A flat protein surface that mixes greasy and charged side chains sets a binder two chemical tasks: cover the hydrophobic parts, and replace the water it strips from the polar ones. Our target, a DUF5655 domain-containing protein from Micrococcaceae, offers such a mixture, with aromatics and methionines among arginines and lysines on a site built largely from strands and loops.

Target sequence: MSWTVDRFFAGSPEALEVYREVSRIASSFGNVEERASKSQVSFRRRRGFAFLWRPGAYVRSEVPVVLSLALPYEAASPRFKQIAHPSPGMWMHHLEITDAGQVDATVAAWMRQAFDFAA

Starting nanobody: QVQLQESGGGLVQAGGSLRLSCAASGSFFIVNYRGWYRQAPGKLRELVAAINILGSTDYADSVKGRFTISRDNAKNTVYLQMNSLKAEDTAVYYCNALVLYEDDAVDYWGQGTQVTVSS

In silico complex, binder last:
């Protein structure tokens, strides 16, 4: 079954606008593949480095979308709602995003680091 | 892989309280939500409570005000505090985790713990 970005974000124009800004930034890095699935939209090089998913899909939430970033360190920022350590040398950082304006230069820098880490 | 182990079930008098725990072990990529389900003999498994990675919660109408789901991230454990227990709460309680991987999402289930409420 093939999912599209439009299908994934159906019903949330706020989430779709965040996707557009994240996609614009990721595309500027070059050689990024996007994949949409039932559960997420991933941005990939050798592996996925950035993931958009909707916390409201399974549990009621006012947050339209989360950006999750795979970094080789545990970043020190209060903007991350949670940081997980799913494997040695990789930390998954979860950033709540309610509008496209929150996808700012700081987020772009973290995305670049995640992109570099996925080489 | 993720393994889930429930504990805390048992026999309790009506009106009493019980706290269930679900410890998770293994590798976590992105944990979308954790949940508790229950199944009484001859009935379908039903959602009791869920909490997403962001802390938002949902409850079945039948348990609202009596049950509370909570999480301890340091221990990778979720809890179900069950107060004012009734005979109809008698069931096997299963914990569940929805884990997002690069390609798709996987549901993991515990083996279940019996809760029996005596009159």
């Amino acid at each position: 079954m093939s999912w599209t970005v439009d299908r994934f974000f159906a019903g949330s124009p706020e989430a779709l606008e965040v996707y557009r800004e994240v996609s614009r930034i990721a595309s500027s890095f070059g050689n990024v593949e996007e994949r949409a699935s039932k559960s997420q939209v991933s941005f990939r090089r050798r592996r996925g480095f950035a993931f958009l998913w909707r916390p409201g899909a399974y549990v009621r939430s006012e947050v339209p979308v989360v950006l999750s970033l795979a970094l080789p360190y545990e970043a020190a920022s209060p903007r991350f709602k949670q940081i997980a350590h799913p494997s040695p040398g990789m930390w998954m950082h979860h950033l709540e995003i309610t509008d496209a304006g929150q996808v700012d230069a700081t987020v772009a820098a973290w995305m670049r680091q995640a992109f570099d880490f996925a080489a | 892989q993720v393994q889930l182990q429930e504990s805390g079930g048992g026999l309790v008098q009506a009106g009493g309280s019980l706290r269930l725990s679900c410890a998770a072990s293994g590798s976590f990529f992105i944990v979308n939500y954790r949940g508790w389900y229950r199944q009484a003999p001859g009935k379908l498994r039903e959602l009791v409570a869920a909490i997403n990675i962001l802390g938002s919660t949902d409850y079945a109408d039948s348990v609202k005000g009596r049950f509370t789901i909570s999480r301890d991230n340091a221990k990778n454990t979720v809890y179900l505090q069950m107060n004012s227990l009734k005979a109809e709460d008698t069931a096997v309680y299963y914990c569940n985790a929805l884990v997002l991987y690069e390609d798709d999402a996987v549901d993991y289930w515990g083996q279940g713990t019996q809760v029996t409420v005596s009159s």

All the structures and binding effects here are computed, not measured. Numbering runs sequentially along each chain, without an antibody scheme, and the CDRs are the nanobody's binding loops. Each candidate is made from the best design so far, the parent, which changes only when a candidate beats it.

Problem: In CDR1, Ile30 rests on target Phe51, Trp53, Met92 and His94. In CDR2, Ser56 grazes the target's Val59 loop and Asp58 pairs with target Arg60. Would the I30R, S56R, D58S variant bind less well than the parent?

Solution: Yes, less well, by prediction, and with no reliable pose. Adding positive charge near an arginine-rich site may hurt, though no single mutation can be blamed.

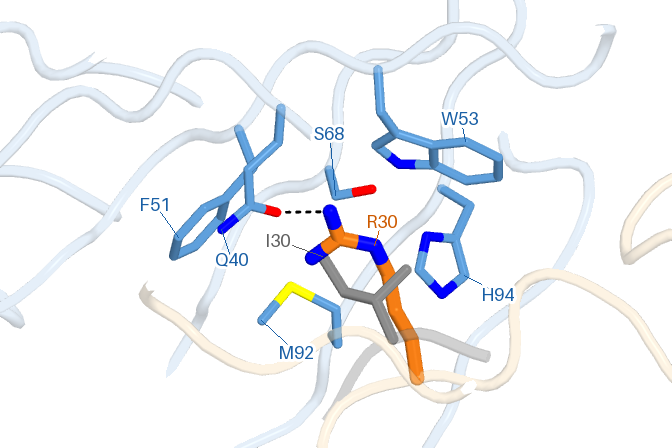
I30R near target Phe51, Trp53, Met92 and His94, with the old side chain gray, the new one orange and target residues blue. Dashes in these pictures mark polar contacts in a single prediction; the text goes by what most predictions agree on, which may be fewer bonds.

Problem: CDR1's Tyr33 lies against target Tyr58 and Val59. Does Y33E improve, impair or maintain binding?

Solution: It is predicted to impair it, and the complex becomes uncertain. Glutamate probably makes a poor substitute for a broad ring on this hydrophobic patch.

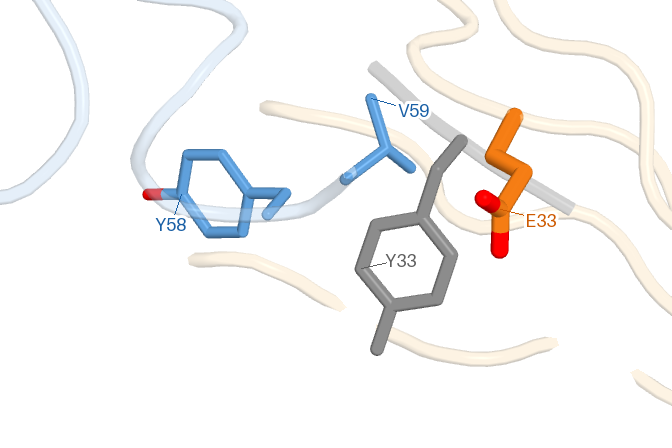
Y33E beside target Tyr58 and Val59.

Problem: CDR2's Ile53 touches target Trp53, Gln82 and His94. In CDR3, Glu102 forms a salt bridge with target Arg44, and Asp103 with target Arg35. What is the verdict on I53F, E102G and D103N: tighter, looser or the same?

Solution: Looser, in the model, with no dependable placement. Removing both acids forfeits their salt bridges, although the bulkier phenylalanine could also contribute.

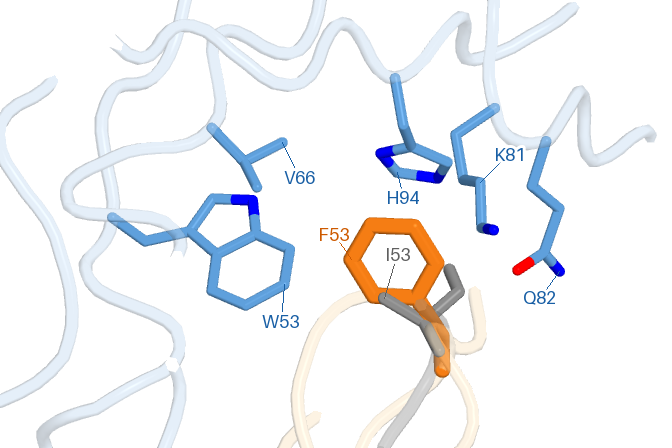
I53F among target Trp53, Gln82 and His94.

Problem: CDR1's Phe29 covers target Phe51, Met90 and Met92, Ile53 meets target Trp53, Gln82 and His94, and the backbone of CDR3's Tyr101 hydrogen-bonds to target Gln40. Does the F29D, I53P, Y101E variant bind more tightly?

Solution: No, predicted binding is essentially unchanged. Asp29 loses steady contact, Pro53 keeps target Trp53 and His94, and Glu101 only brushes Gln40. New salt bridges, from binder Glu102 to target Arg35 and binder Asp104 to target Lys38, may offset the losses.

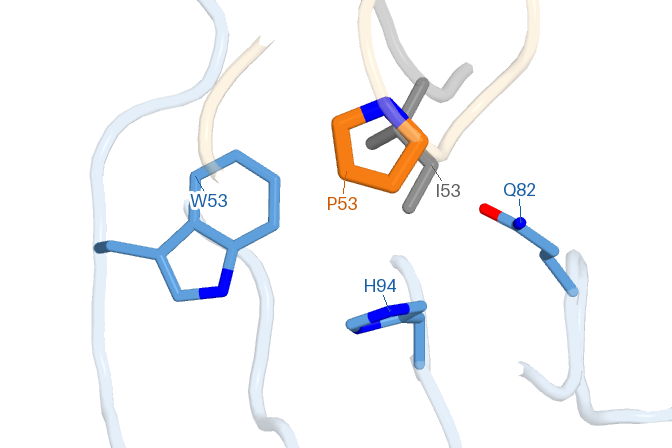
I53P with target Trp53, Gln82 and His94.

Problem: Phe29 sits on the target's Phe51 patch, CDR2's Asn52 touches target Val59, and CDR3's Asp104 skims target Ser39. Would F29L, N52W and D104L tighten or loosen the grip?

Solution: They are expected to loosen it, and no convincing pose emerges. Tryptophan may be too bulky at 52, but its effect cannot be separated from the others.

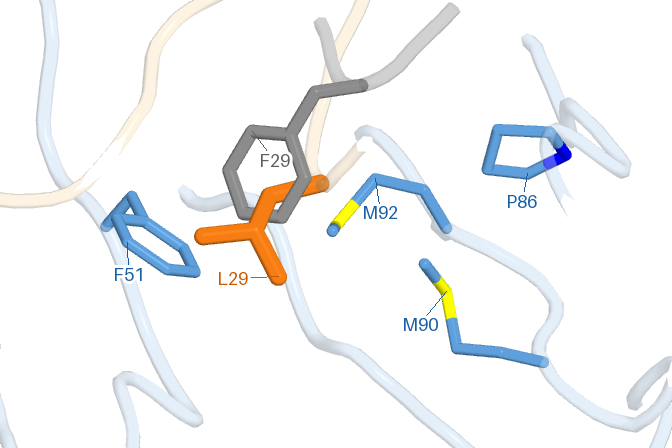
F29L near target Phe51, Met90 and Met92.

Problem: Tyr33 leans on target Tyr58 and Val59, while Asp104 lies just within reach of target Ser39. Would Y33L with D104A make any difference?

Solution: Yes, modelled binding is weaker and the pose unresolved. Both replacements of Tyr33 have now fared poorly, suggesting its ring matters, though here the lost acid could share the blame.

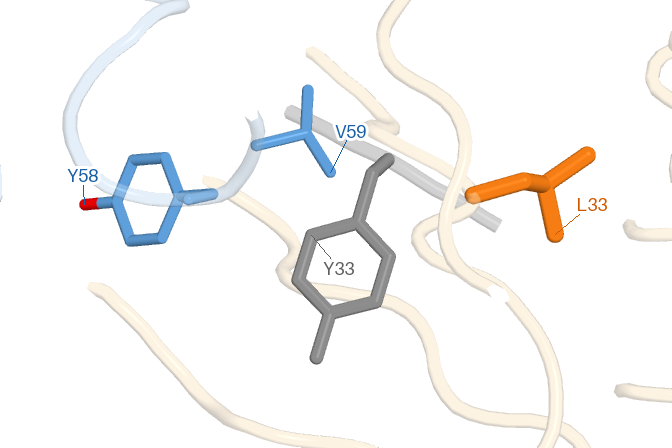
Y33L beside target Tyr58 and Val59.

Problem: In CDR2, Ala50 grazes target Val59, and Leu54 nestles among target Pro55, Val66, Lys81 and Glu96. Would the A50E, L54T variant bind less well?

Solution: Yes, the prediction is weaker binding, without a trustworthy pose. Threonine may fill leucine's niche poorly, or glutamate may be unwelcome beside the valine.

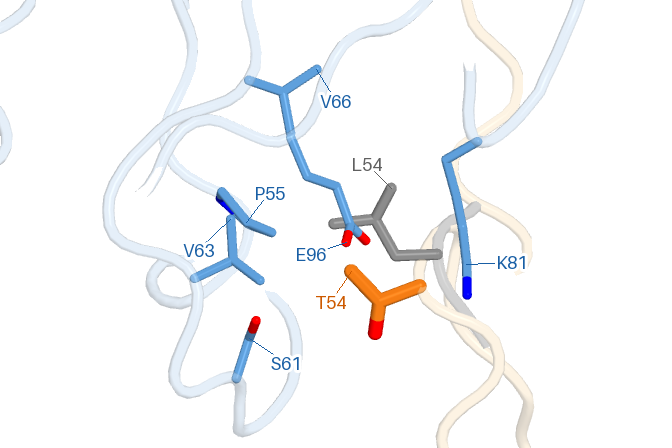
L54T among target Pro55, Val66, Lys81 and Glu96.

Problem: CDR3's Leu100 rests against target Trp53. Does L100M improve, impair or maintain binding?

Solution: It improves predicted binding and becomes the parent. Met100 keeps target Trp53 and also reaches Gln40, plausibly because an unbranched, flexible chain follows the surface better. Binder Glu102 gains a backbone hydrogen bond to target Arg44 while leaving Phe51.

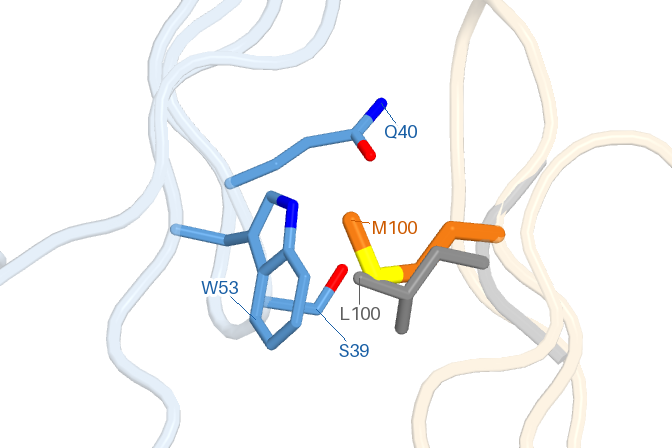
L100M with target Ser39, Gln40 and Trp53.

Problem: CDR3's Ala105 has only glancing contact with target Ser39. Is binding with A105I tighter, looser or the same?

Solution: Looser, as computed, and the binder cannot be placed with confidence. A branched side chain may be awkward beside this polar loop.

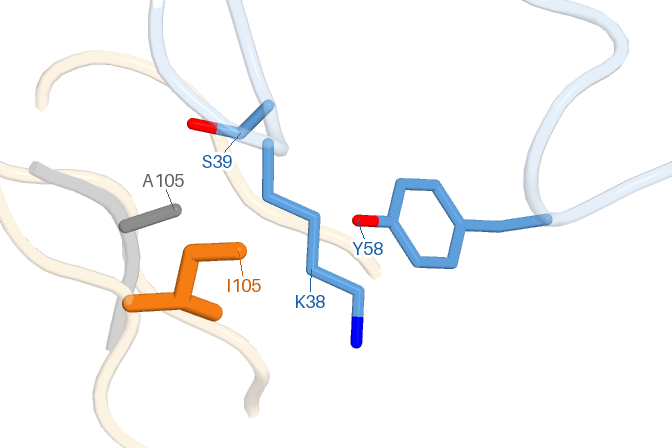
A105I near target Lys38, Ser39 and Tyr58.

Problem: CDR1's Phe28 just brushes target Pro86. Does the F28T variant bind more tightly?

Solution: No, modelled binding is essentially unchanged. Thr28 settles against target Pro86 and Ser87, while binder Asn32 loses target Tyr58 and binder Ile53 loses target Gln82. The ring at 28 seems dispensable.

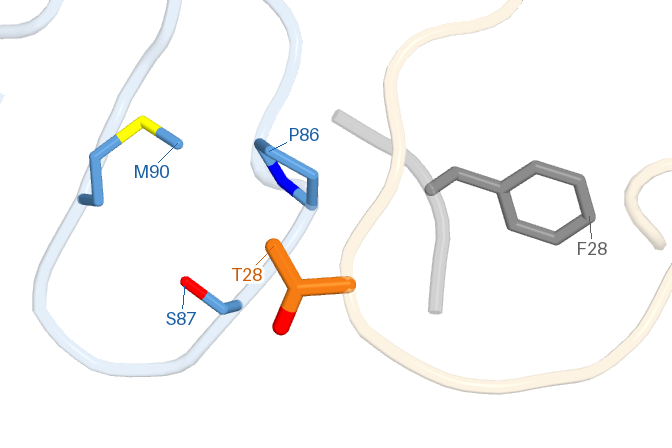
F28T near target Pro86 and Ser87, with the old binder laid onto the new pose.

Problem: Phe29 contacts target Phe51, Met90 and Met92, Asn52 contacts target Val59, and Met100 spans target Gln40 and Trp53. Would F29W, N52K and M100N tighten or loosen the grip?

Solution: They loosen it greatly in the prediction, leaving no credible pose. Extra bulk at 29, charge at 52 and polarity at 100 could each disturb a largely hydrophobic contact.

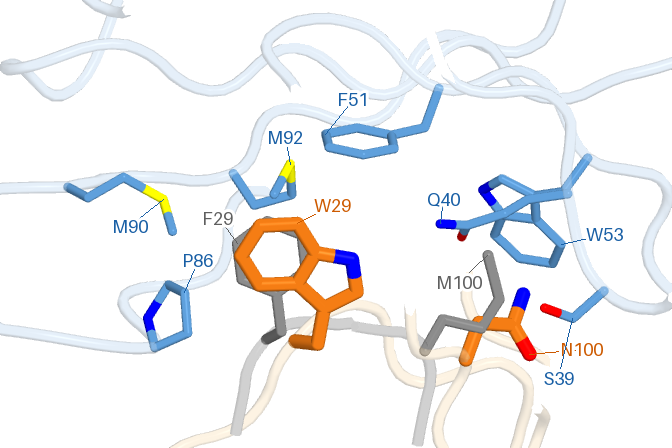
F29W and M100N with target Gln40, Phe51, Trp53, Met90 and Met92.

Problem: Phe28 and Ala105 lightly touch target Pro86 and Ser39, respectively. Would combining F28T with A105I change binding?

Solution: Yes, it is predicted to weaken, with the pose uncertain. F28T alone is neutral and A105I alone is harmful, so isoleucine is the likely cause.

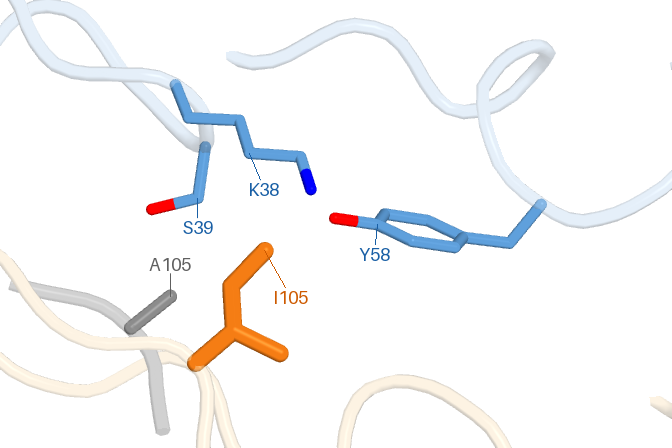
A105I beside target Lys38, Ser39 and Tyr58.

Problem: CDR1's Asn32 touches target Trp53 and Tyr58, CDR3's Leu98 touches that same tyrosine, and Glu102 engages target Gln40, Arg44 and Arg47. Would the N32Y, L98H, E102L variant bind less well?

Solution: No, about as well, in the model. Tyr32 adds hydrogen bonds to target Ser39 and Gln40, and His98 stays on target Tyr58, but Leu102 gives up the Arg44 salt bridge. Gains and losses may cancel.

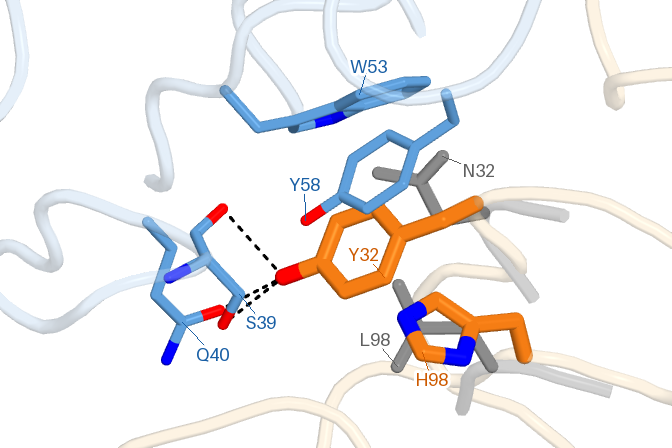
N32Y and L98H with target Ser39, Gln40, Trp53 and Tyr58.

Problem: Phe28 skims target Pro86, while Asp58 touches target Val59 and Arg60 and hydrogen-bonds to the arginine's backbone. Do F28L and D58S improve, impair or maintain binding?

Solution: They likely maintain it, by prediction. Leu28 stays peripheral and Ser58 keeps only target Val59. A new hydrogen bond from binder Asn52 to the backbone of target Pro55 may compensate.

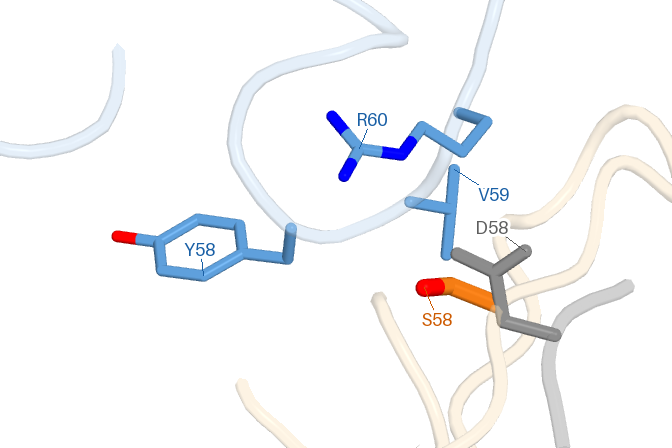
D58S beside target Tyr58, Val59 and Arg60.

Problem: Asp58 sits against target Val59 and Arg60, and Tyr101 uses its backbone to bond with target Gln40. What is the verdict on D58W with Y101T?

Solution: Looser, as modelled, with no settled pose. Tryptophan may crowd the Arg60 loop, or threonine may reshape CDR3.

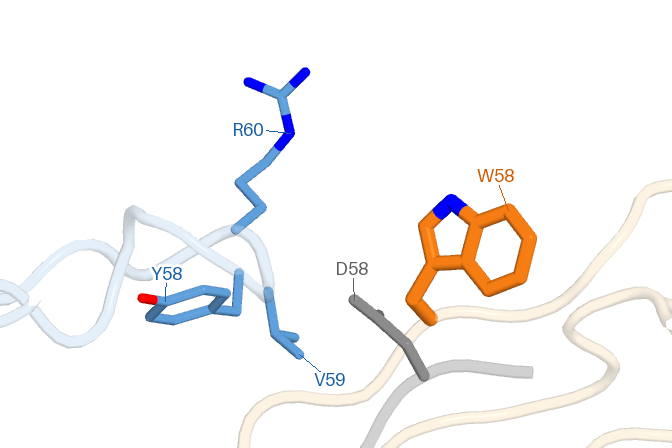
D58W beside target Tyr58, Val59 and Arg60.

Problem: CDR1's Arg34 has no steady target contact, Asn52 touches target Val59, and Glu102 engages target Gln40, Arg44 and Arg47. Does the R34M, N52L, E102D variant bind more tightly?

Solution: Yes, it is predicted to, and it becomes the parent. Leu52 spreads across target Trp53, Pro55, Tyr58 and Val59, and binder Met100 gains target Phe51. Met34 makes no steady contact, and Asp102 only grazes target Gln40, Arg44 and Phe51. Leucine's wider hydrophobic coverage is a plausible explanation, but it is never tested alone.

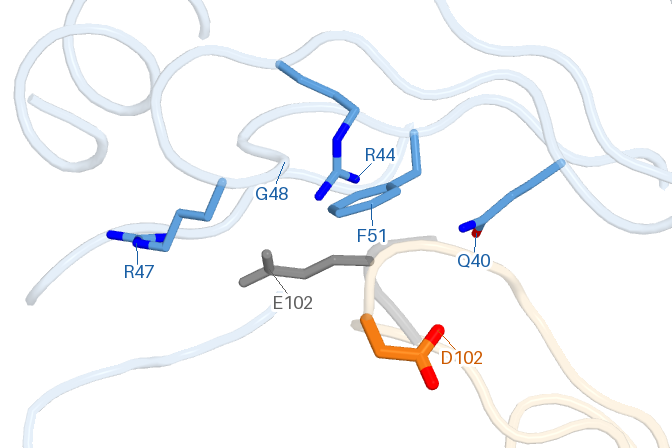
E102D near target Gln40, Arg44, Arg47 and Phe51.

Problem: In this parent, Phe29 only brushes target Pro86, Ile53 touches target Trp53 and Gln82, and Asp102 hovers near target Arg44. Would F29Y, I53F and D102S tighten or loosen the grip?

Solution: The predicted grip is far looser. Yet Tyr29 covers target Phe51, Met90 and Met92, Phe53 meets target Gln82, Ala84 and His94, and Ser102 bonds through its backbone to target Arg44. These contacts do not explain the drop.

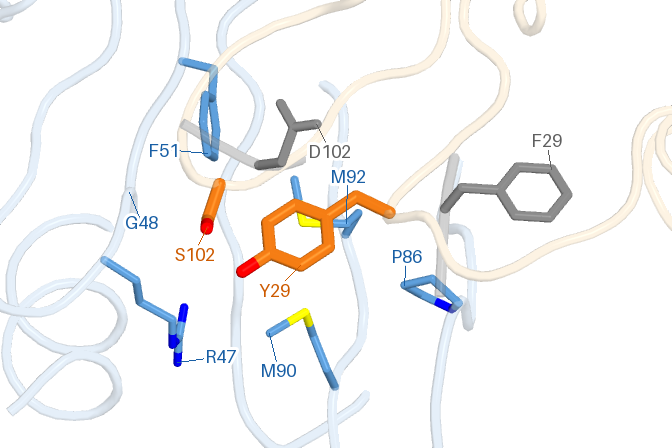
D102S and F29Y with target Arg47, Phe51, Met90 and Met92.

Problem: Ile30 now lies on target Pro86 and Met92, and Ile53 on target Trp53 and Gln82. Would I30G with I53N change binding?

Solution: Yes, computed binding is stronger, and this candidate becomes the parent. Gly30 makes no steady contact, while Asn53 hydrogen-bonds to target Gln82 and His94. Binder Met100 reaches target Met92, and binder Ala105 gains a backbone hydrogen bond to target Ser39. The amide may suit its polar neighbors while glycine frees room for methionine, though neither mutation is isolated.

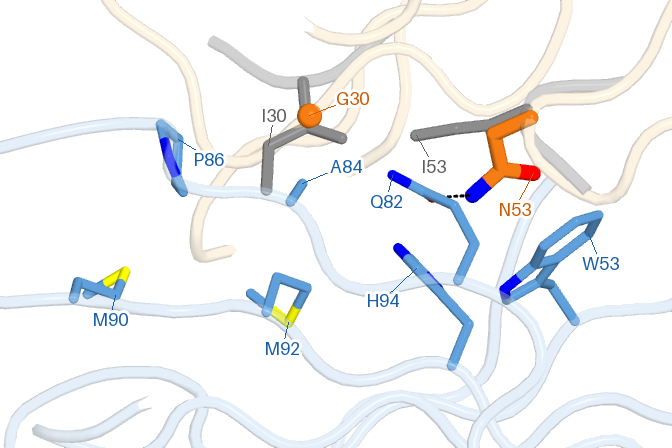
I53N and I30G with target Gln82, Pro86, Met92 and His94.

Problem: Ala105 now holds target Ser39 through its backbone. On this parent, would the A105I variant bind less well?

Solution: Yes, less well, by prediction. Ile105 keeps the hydrogen bond and adds contact with target Ser39 and Trp53, so the contacts offer no explanation. Isoleucine fares poorly here every time, perhaps because it strains the loop.

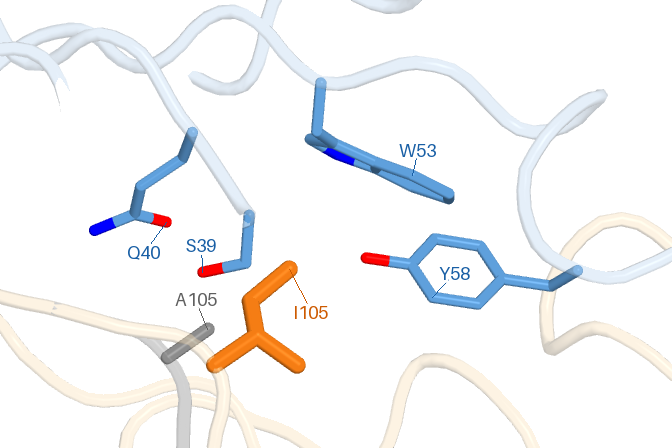
A105I with target Ser39, Gln40, Trp53 and Tyr58.

The best design carries I30G, R34M, N52L, I53N, L100M and E102D. It is predicted to bind far better than the start, with moderate confidence in the modelled interface.

Final nanobody: QVQLQESGGGLVQAGGSLRLSCAASGSFFGVNYMGWYRQAPGKLRELVAAILNLGSTDYADSVKGRFTISRDNAKNTVYLQMNSLKAEDTAVYYCNALVMYDDDAVDYWGQGTQVTVSS

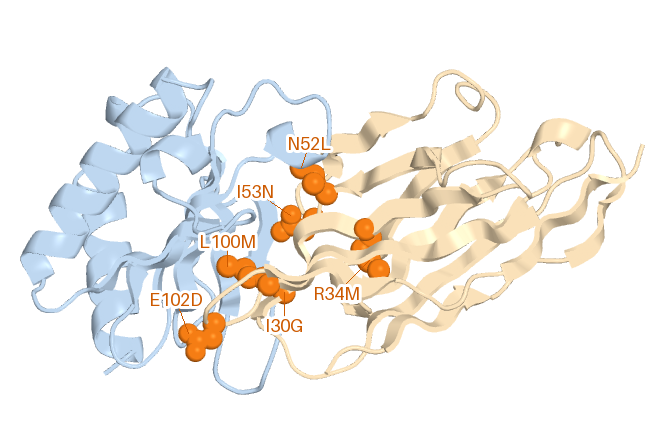
The whole final complex, with the target pale blue, the binder pale orange and side chains that differ from the start as orange spheres.

The predictions favor hydrophobic cover on two target patches. In the final model, binder Phe29 and a flexible Met100 share target Phe51 and Met92, while binder Tyr33, Leu52 and Leu98 gather around target Tyr58. Binder Leu54 lies against target Trp53 and Lys81. Methionine at 100 has the cleanest support, since it helps on its own.

Around those patches, the favored design supplies polar partners: an amide at binder 53 for target Gln82 and His94, and acids at binder 102 and 58 for target Arg44 and Arg60. Either acid can be lost without a predicted penalty in some combinations, and binder position 28 tolerates smaller residues.

The predictions argue most directly against glutamate at binder 33 and isoleucine at 105. Less certainly, because these arrive with other mutations, they disfavor added positive charge at 30, 52 or 56, tryptophan at 29, 52 or 58, and phenylalanine at 53.